Designing a minibinder against a MarR family regulator

How can a small protein cover a hydrophobic surface while also accommodating the acidic and basic side chains around it? That is the problem posed by this largely helical site on a MarR family transcriptional regulator from Burkholderiales. All structures and binding outcomes here are computed predictions, not experimental observations.

Target sequence: MANFRPILTAHGLTEQQWRSVRALLDAGPLEPRQIVELCRISSPSLAGVLSRMDDLGLVKRERMAGDARRVRVSITPRSRALAARMAPQIEATYAAIESRIGAEFIGGFYRTLDELITLLGEAPPPAED

Starting binder, with 63 residues and three helices: SPRRRARIARLIAEALLEEYGSEPEAVEVVSDLTRVAYHHKGEPMNDADLVVDDYRELARRAR

Co-folded model of the target and the binder:
Amino acid sequence: MANFRPILTAHGLTEQQWRSVRALLDAGPLEPRQIVELCRISSPSLAGVLSRMDDLGLVKRERMAGDARRVRVSITPRSRALAARMAPQIEATYAAIESRIGAEFIGGFYRTLDELITLLGEAPPPAED
Amino acid sequence: SPRRRARIARLIAEALLEEYGSEPEAVEVVSDLTRVAYHHKGEPMNDADLVVDDYRELARRAR
């Protein structure tokens, strides 16, 4: 996070706001509960986070067709543009980290992590899900 | 599912703690590499954040 925090600060974003923008860019419109789960934002904090993002023009909230009690949150053109401006800075940060660490260590680390993600991601879900 | 994502993140974080330990400098390096690895693999970056969150928590408790 220390390598990425300056980028967030320069663009006026908190980590929770950035996680929310990124989730919405990746998944499209989401309900607030899904944002809580994808971004690890506490349920008591979520309303304040979304309200501030709405005030900043980062998201819009709409009632769902067929059920006015349900709200979905979507990205705005302002957020999409902001993410696009951040992307090269984030890529440069990734490259700087890789250069500092070195290819041999990174290759081993990536192989280990890839194996874990694959093996654990392919396991059948527990019955409670 | 959210529970499955959280469980997988915790298991990966536990493996990172076992492999790389709990020293603050090591945790910082491993956390940065985890984000880079998820990016290159094309995995959701929010999943990388879950792993890093859990690894940092586990490391604090182990110290």

Each candidate makes a change to the incumbent, the best binder so far. Changed residues always belong to the binder, and target residues are identified as such.

Binder H40, in helix 2, hydrogen-bonds to target E98 and rests against target Y110. Does H40R make a worse binder than the starting design?

Prediction: No, it is expected to bind better. The arginine forms salt bridges with target E91 and E98, so its reach and positive charge probably suit this acidic patch better than histidine does. H40R is carried forward.

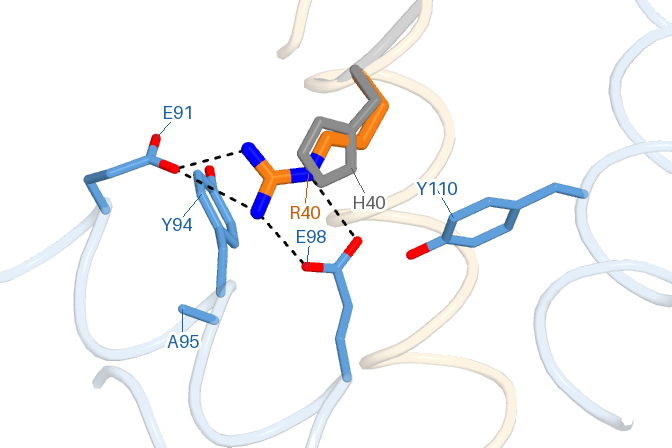
H40R is shown near target E91, E98 and Y110, with the old side chain gray, the new one orange and target residues blue. In every panel, a dashed line is a polar contact in that particular model; the text counts only contacts that most of the models share.

Binder V30, in helix 2, lies against target F109. What is the binding outcome of V30N?

Prediction: Greatly impaired binding. No reliable bound arrangement emerges, so the asparagine's contacts are unknown. A polar amide is plausibly a poor substitute for a compact hydrocarbon beside an aromatic ring. The incumbent stays.

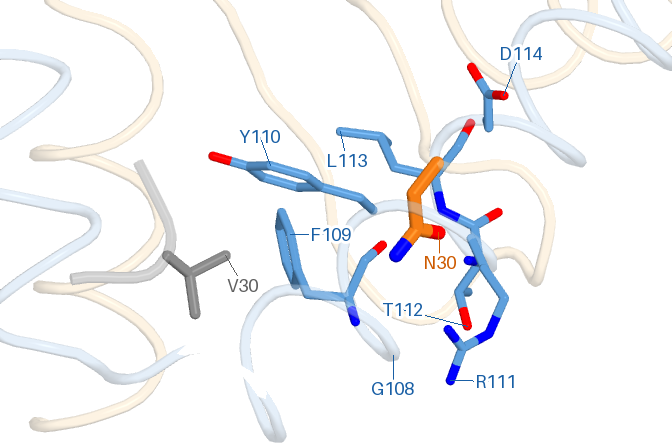
V30N is laid onto the earlier design's pose, near target F109 and L113.

Binder R4, in helix 1, hydrogen-bonds to the target backbone at G121 and A123. Does R4E improve recognition of the target?

Prediction: No, modelled recognition worsens sharply. The glutamate lies against target I117 and the binder shifts. A carboxylate cannot donate hydrogen bonds to backbone carbonyls as arginine can, which may release an anchor for helix 1. The change is dropped.

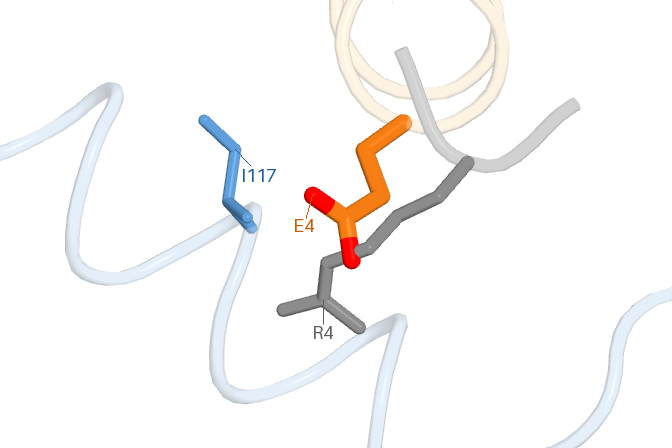
R4E is shown beside target I117, with the old binder laid onto the new pose.

Binder D54, in helix 3, forms a salt bridge with target R40. Is binding after D54E worse than the incumbent's?

Prediction: Yes, computed binding is worse. The salt bridge survives, but binder L50 loses its backbone hydrogen bond to target R40, and binder R4 loses its bond to target A123. The extra methylene may preserve the charge pair at the expense of the surrounding geometry. D54 stays.

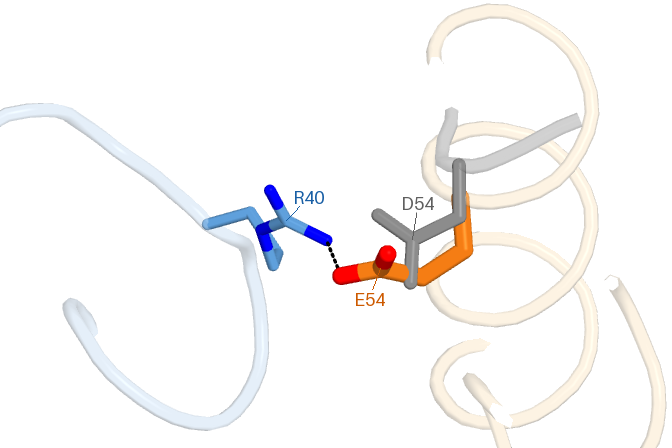
D54E is shown beside target R40.

Binder L33, in helix 2, nestles among target I101, F105, I106 and F109. How does L33V affect binding?

Prediction: Binding is severely impaired. Valine loses target I106 while keeping the other partners, and the binder shifts, separating its L11 from target L120. Leucine's length seems necessary to fill this hydrophobic hollow with the binder properly seated, and it is retained.

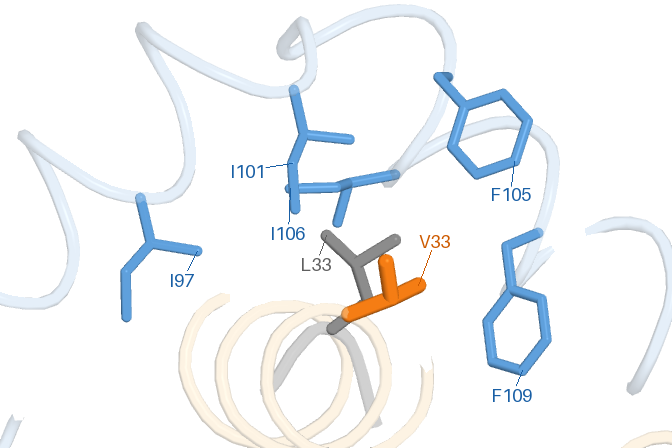
L33V is shown among target I101, F105, I106 and F109.

Binder L16, in helix 1, touches target F109. Does L16D confer better recognition?

Prediction: No, recognition worsens. Aspartate finds no lasting partner on the target, and binder R4 loses its hydrogen bonds to the target backbone. Replacing a hydrophobic contact with a short, charged group probably unsettles helix 1 along its length. The incumbent stands.

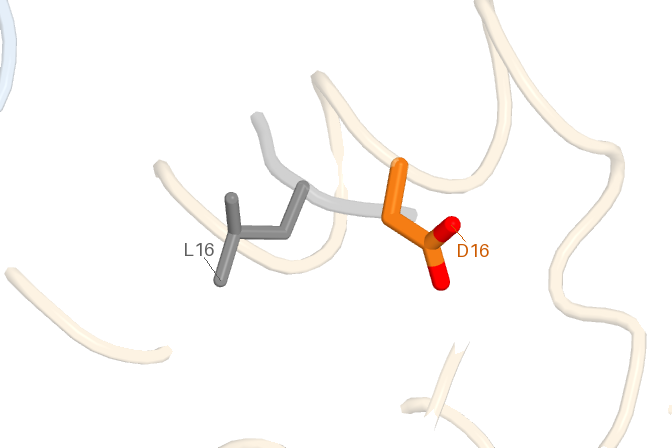
L16D is shown with the old binder laid onto the new pose and no target residue close enough to draw.

Binder K41, in helix 2, forms a salt bridge with target D114. Does K41M leave the binder worse than the incumbent?

Prediction: No, modelled binding is better. Methionine gives up the salt bridge but still touches target D114 and also reaches target L113. Added nonpolar contact may be worth more here than a charge pair that must compete with water. K41M is kept, making the incumbent H40R+K41M.

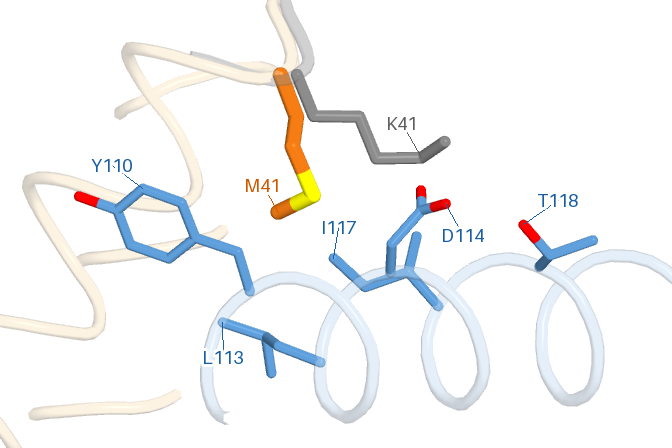
K41M is shown near target L113, D114 and I117.

Binder V30 still sits against target F109. How would you characterise binding after V30I?

Prediction: Strongly impaired. Isoleucine makes no stable target contact, the binder moves, and the start of helix 1 loses contacts with target E37 and L38. Being hydrophobic is evidently insufficient, and the position seems to require valine's size as well. V30 stays.

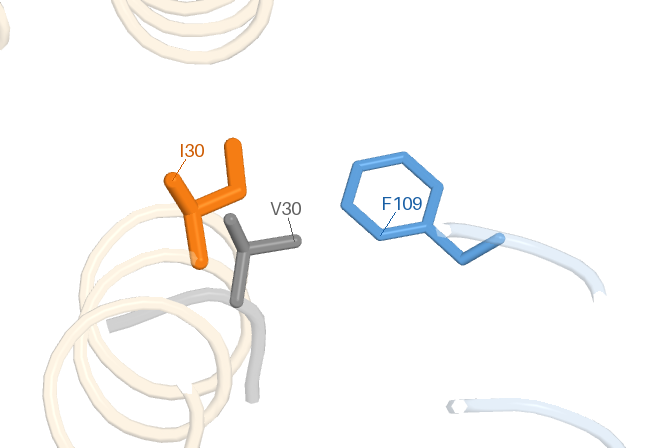
V30I is shown beside target F109.

Binder R35, in helix 2, touches target F4 and lies near the positive charge of target R19. Does R35I improve recognition?

Prediction: No, recognition is expected to be far worse. The candidate has no dependable bound pose, so contacts cannot explain the result. Removing an apparent charge repulsion does not guarantee a gain, and the incumbent is unchanged.

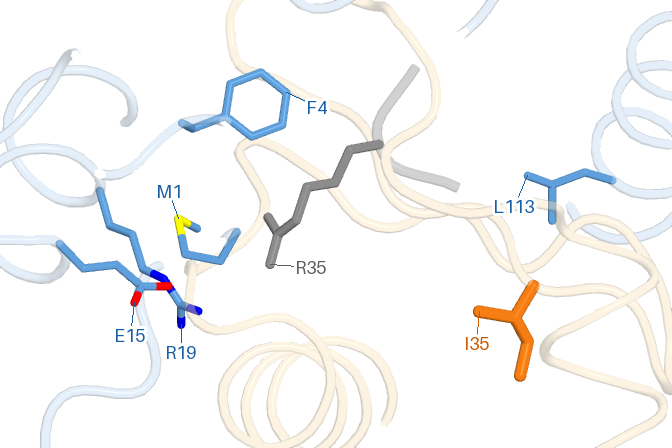
R35I is laid onto the earlier design's pose, near target F4, E15 and R19.

Binder T34, in helix 2, only grazes target F109 and L113. Does the binder fare worse with T34I?

Prediction: No, it binds about the same. Isoleucine likewise only brushes those residues. Elsewhere, binder I12 gains target L116 while binder L16 loses target F109. A more hydrophobic side chain probably adds little when it remains at the margin of contact. T34 stays.

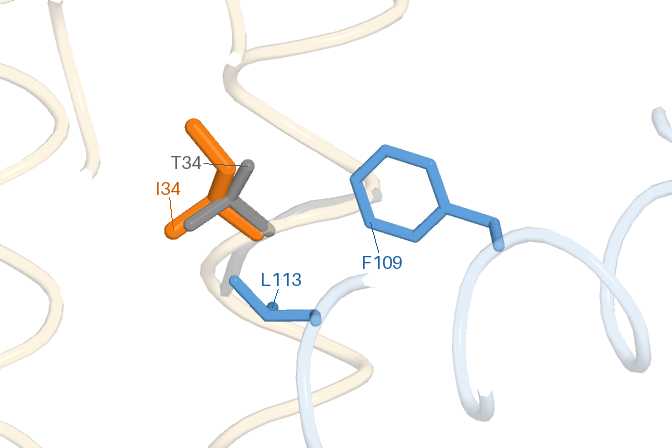
T34I is shown near target F109 and L113.

The binder's R40 forms salt bridges with target E91 and E98 and touches target Y110. What is the binding outcome of R40E?

Prediction: Greatly impaired binding. The salt bridges vanish, and the glutamate sits near the negative charge of target E98. Together with H40R, this suggests that the patch rewards positive charge and repels negative charge. The arginine remains.

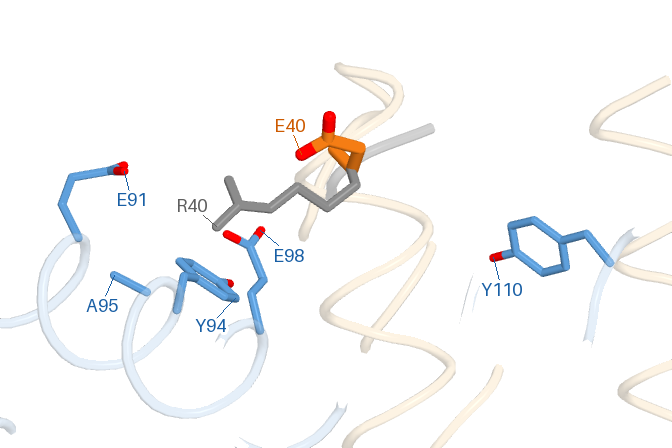
R40E is shown near target E91, E98 and Y110.

Binder V36, in helix 2, contacts target Y94, I97 and E98. Is the target better recognised after V36I?

Prediction: Yes, computed recognition improves. Isoleucine keeps the same partners, and nearby binder L33 regains a contact with target I106 that lapses with K41M. The extra carbon probably fills the available space more snugly, although the same substitution is costly at position 30. The incumbent becomes V36I+H40R+K41M.

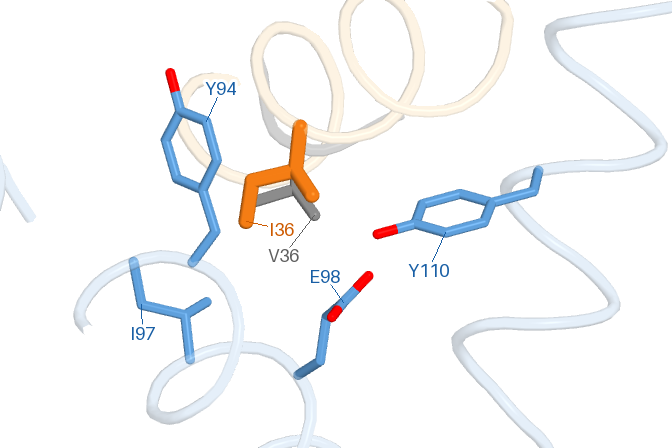
V36I is shown among target Y94, I97, E98 and Y110.

Binder P2, at the start of helix 1, rests on target E37. Does P2I weaken binding relative to the incumbent?

Prediction: No, binding is about the same. Isoleucine spreads across target Q34, E37 and L38, but binder R5 loses some of its contacts with that stretch. The gains and losses may cancel, and the change is not kept.

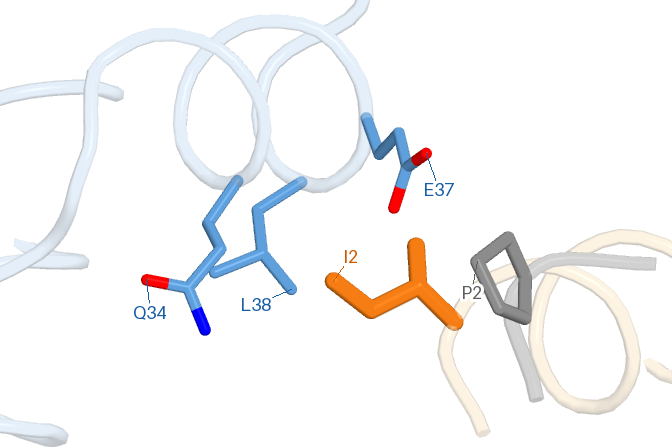
P2I is shown near target Q34, E37 and L38.

In the present incumbent, binder R35 forms a salt bridge with target E15 while remaining near target R19. How does R35I affect binding in this setting?

Prediction: Binding is essentially unchanged. Isoleucine settles against target Y94, and losing an attraction along with a repulsion may roughly balance. The same change is very damaging before V36I is present, so its effect appears to depend on its neighbour, though the contacts do not show why. R35 stays.

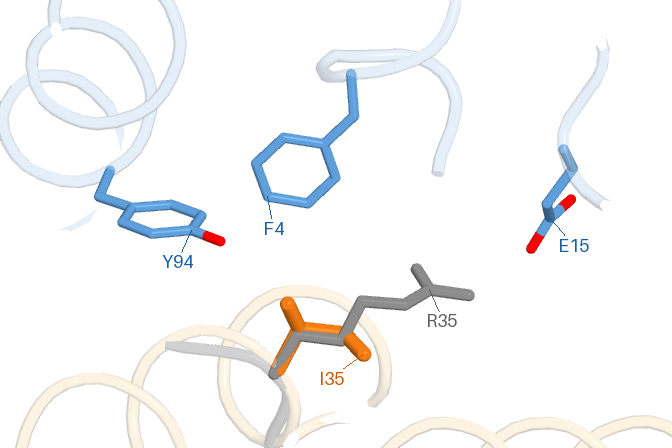
R35I is shown near target F4, E15 and Y94.

Binder M45, in helix 3, leans on target R22. Does M45Q confer improved recognition?

Prediction: No, recognition is about the same. Glutamine keeps that contact and adds a hydrogen bond to target Y94, while binder R35 loses its salt bridge. The new bond may only repay the cost of taking an amide out of water. The incumbent stands.

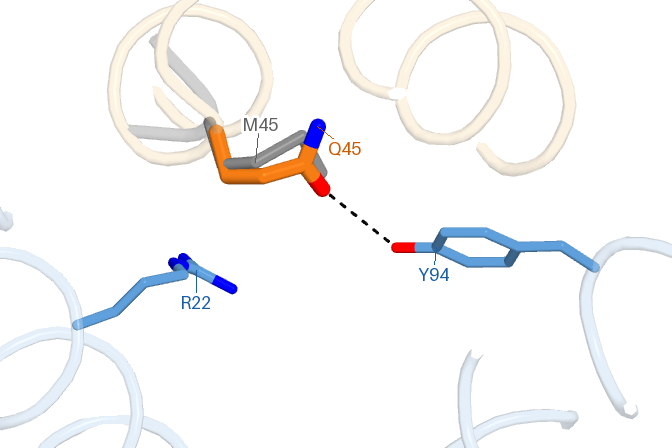
M45Q is shown with target R22 and Y94.

Binder S22 lies in a loop and has no persistent contact with the target. Is the S22P candidate a worse binder than the incumbent?

Prediction: No, it is expected to bind about equally well. Proline also stays clear of the target. The loop seems to tolerate a stiffer residue without consequence for the interface, and the change is not adopted.

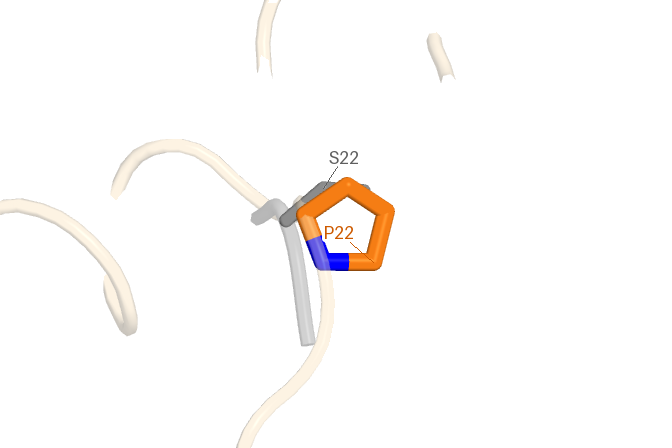
S22P is shown with no target residue close enough to draw.

Binder Y20, in helix 1, touches target F109. What happens to binding with Y20F?

Prediction: It is largely unchanged. Phenylalanine keeps target F109 and also meets target F105. The aromatic ring probably does the work in both cases, with the hydroxyl mattering little. Y20 stays.

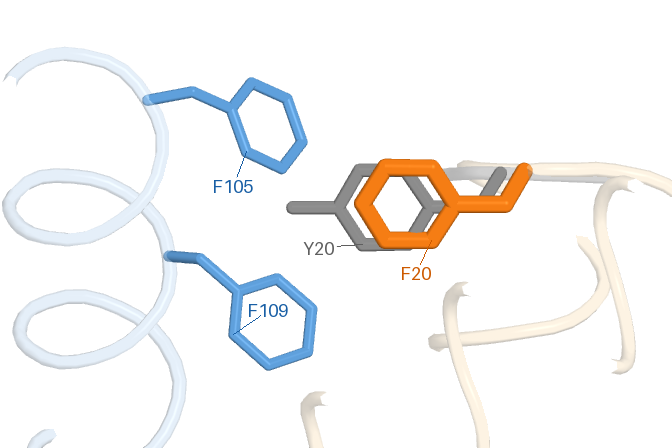
Y20F is shown beside target F105 and F109.

Binder V30 continues to rest against target F109. Does V30E improve recognition?

Prediction: No, modelled recognition is much worse. Glutamate holds no lasting target contact, and helix 1 loses contacts with target E37 and L38. Both longer and charged, it presumably misfits a spot that also rejects asparagine and isoleucine. The change is discarded.

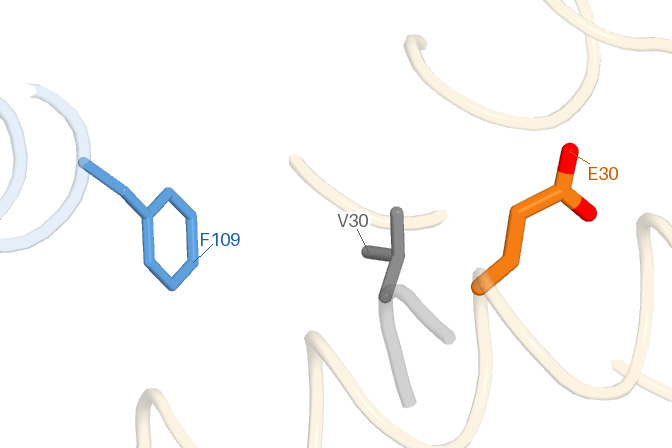
V30E is shown beside target F109.

The best design overall is V36I+H40R+K41M, which is predicted to bind far better than the starting design and has a confidently modelled interface.

Final sequence: SPRRRARIARLIAEALLEEYGSEPEAVEVVSDLTRIAYHRMGEPMNDADLVVDDYRELARRAR

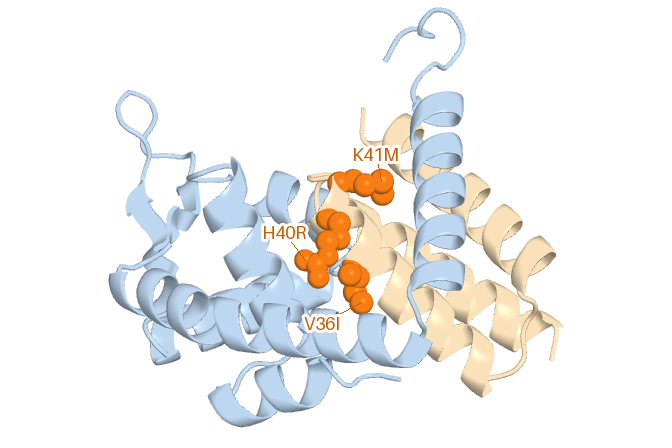
The whole final complex is shown with the target pale blue, the binder pale orange and the side chains of V36I+H40R+K41M as orange spheres.

The predictions favor a binder whose helix 2 carries closely fitted hydrophobic side chains: valine at 30 against target F109, leucine at 33 among target I101, F105, I106 and F109, isoleucine at 36 against target Y94 and I97, and methionine at 41 reaching target L113. Binder L16 supports this surface from helix 1. Around it, they favor arginine at binder position 40 facing target E91 and E98, arginine at 4 bonding to the target backbone, and the short aspartate at 54 paired with target R40.

The changes tried at binder positions 2, 20, 22, 34 and 45 make little predicted difference, and replacing binder R35 is tolerated only in the design carrying V36I. The predictions argue against acidic residues at binder positions 4, 16, 30 and 40, and against a polar amide at 30. They also caution against treating conservative changes as safe, since a single carbon added at 30 or 54, or removed at 33, weakens computed binding.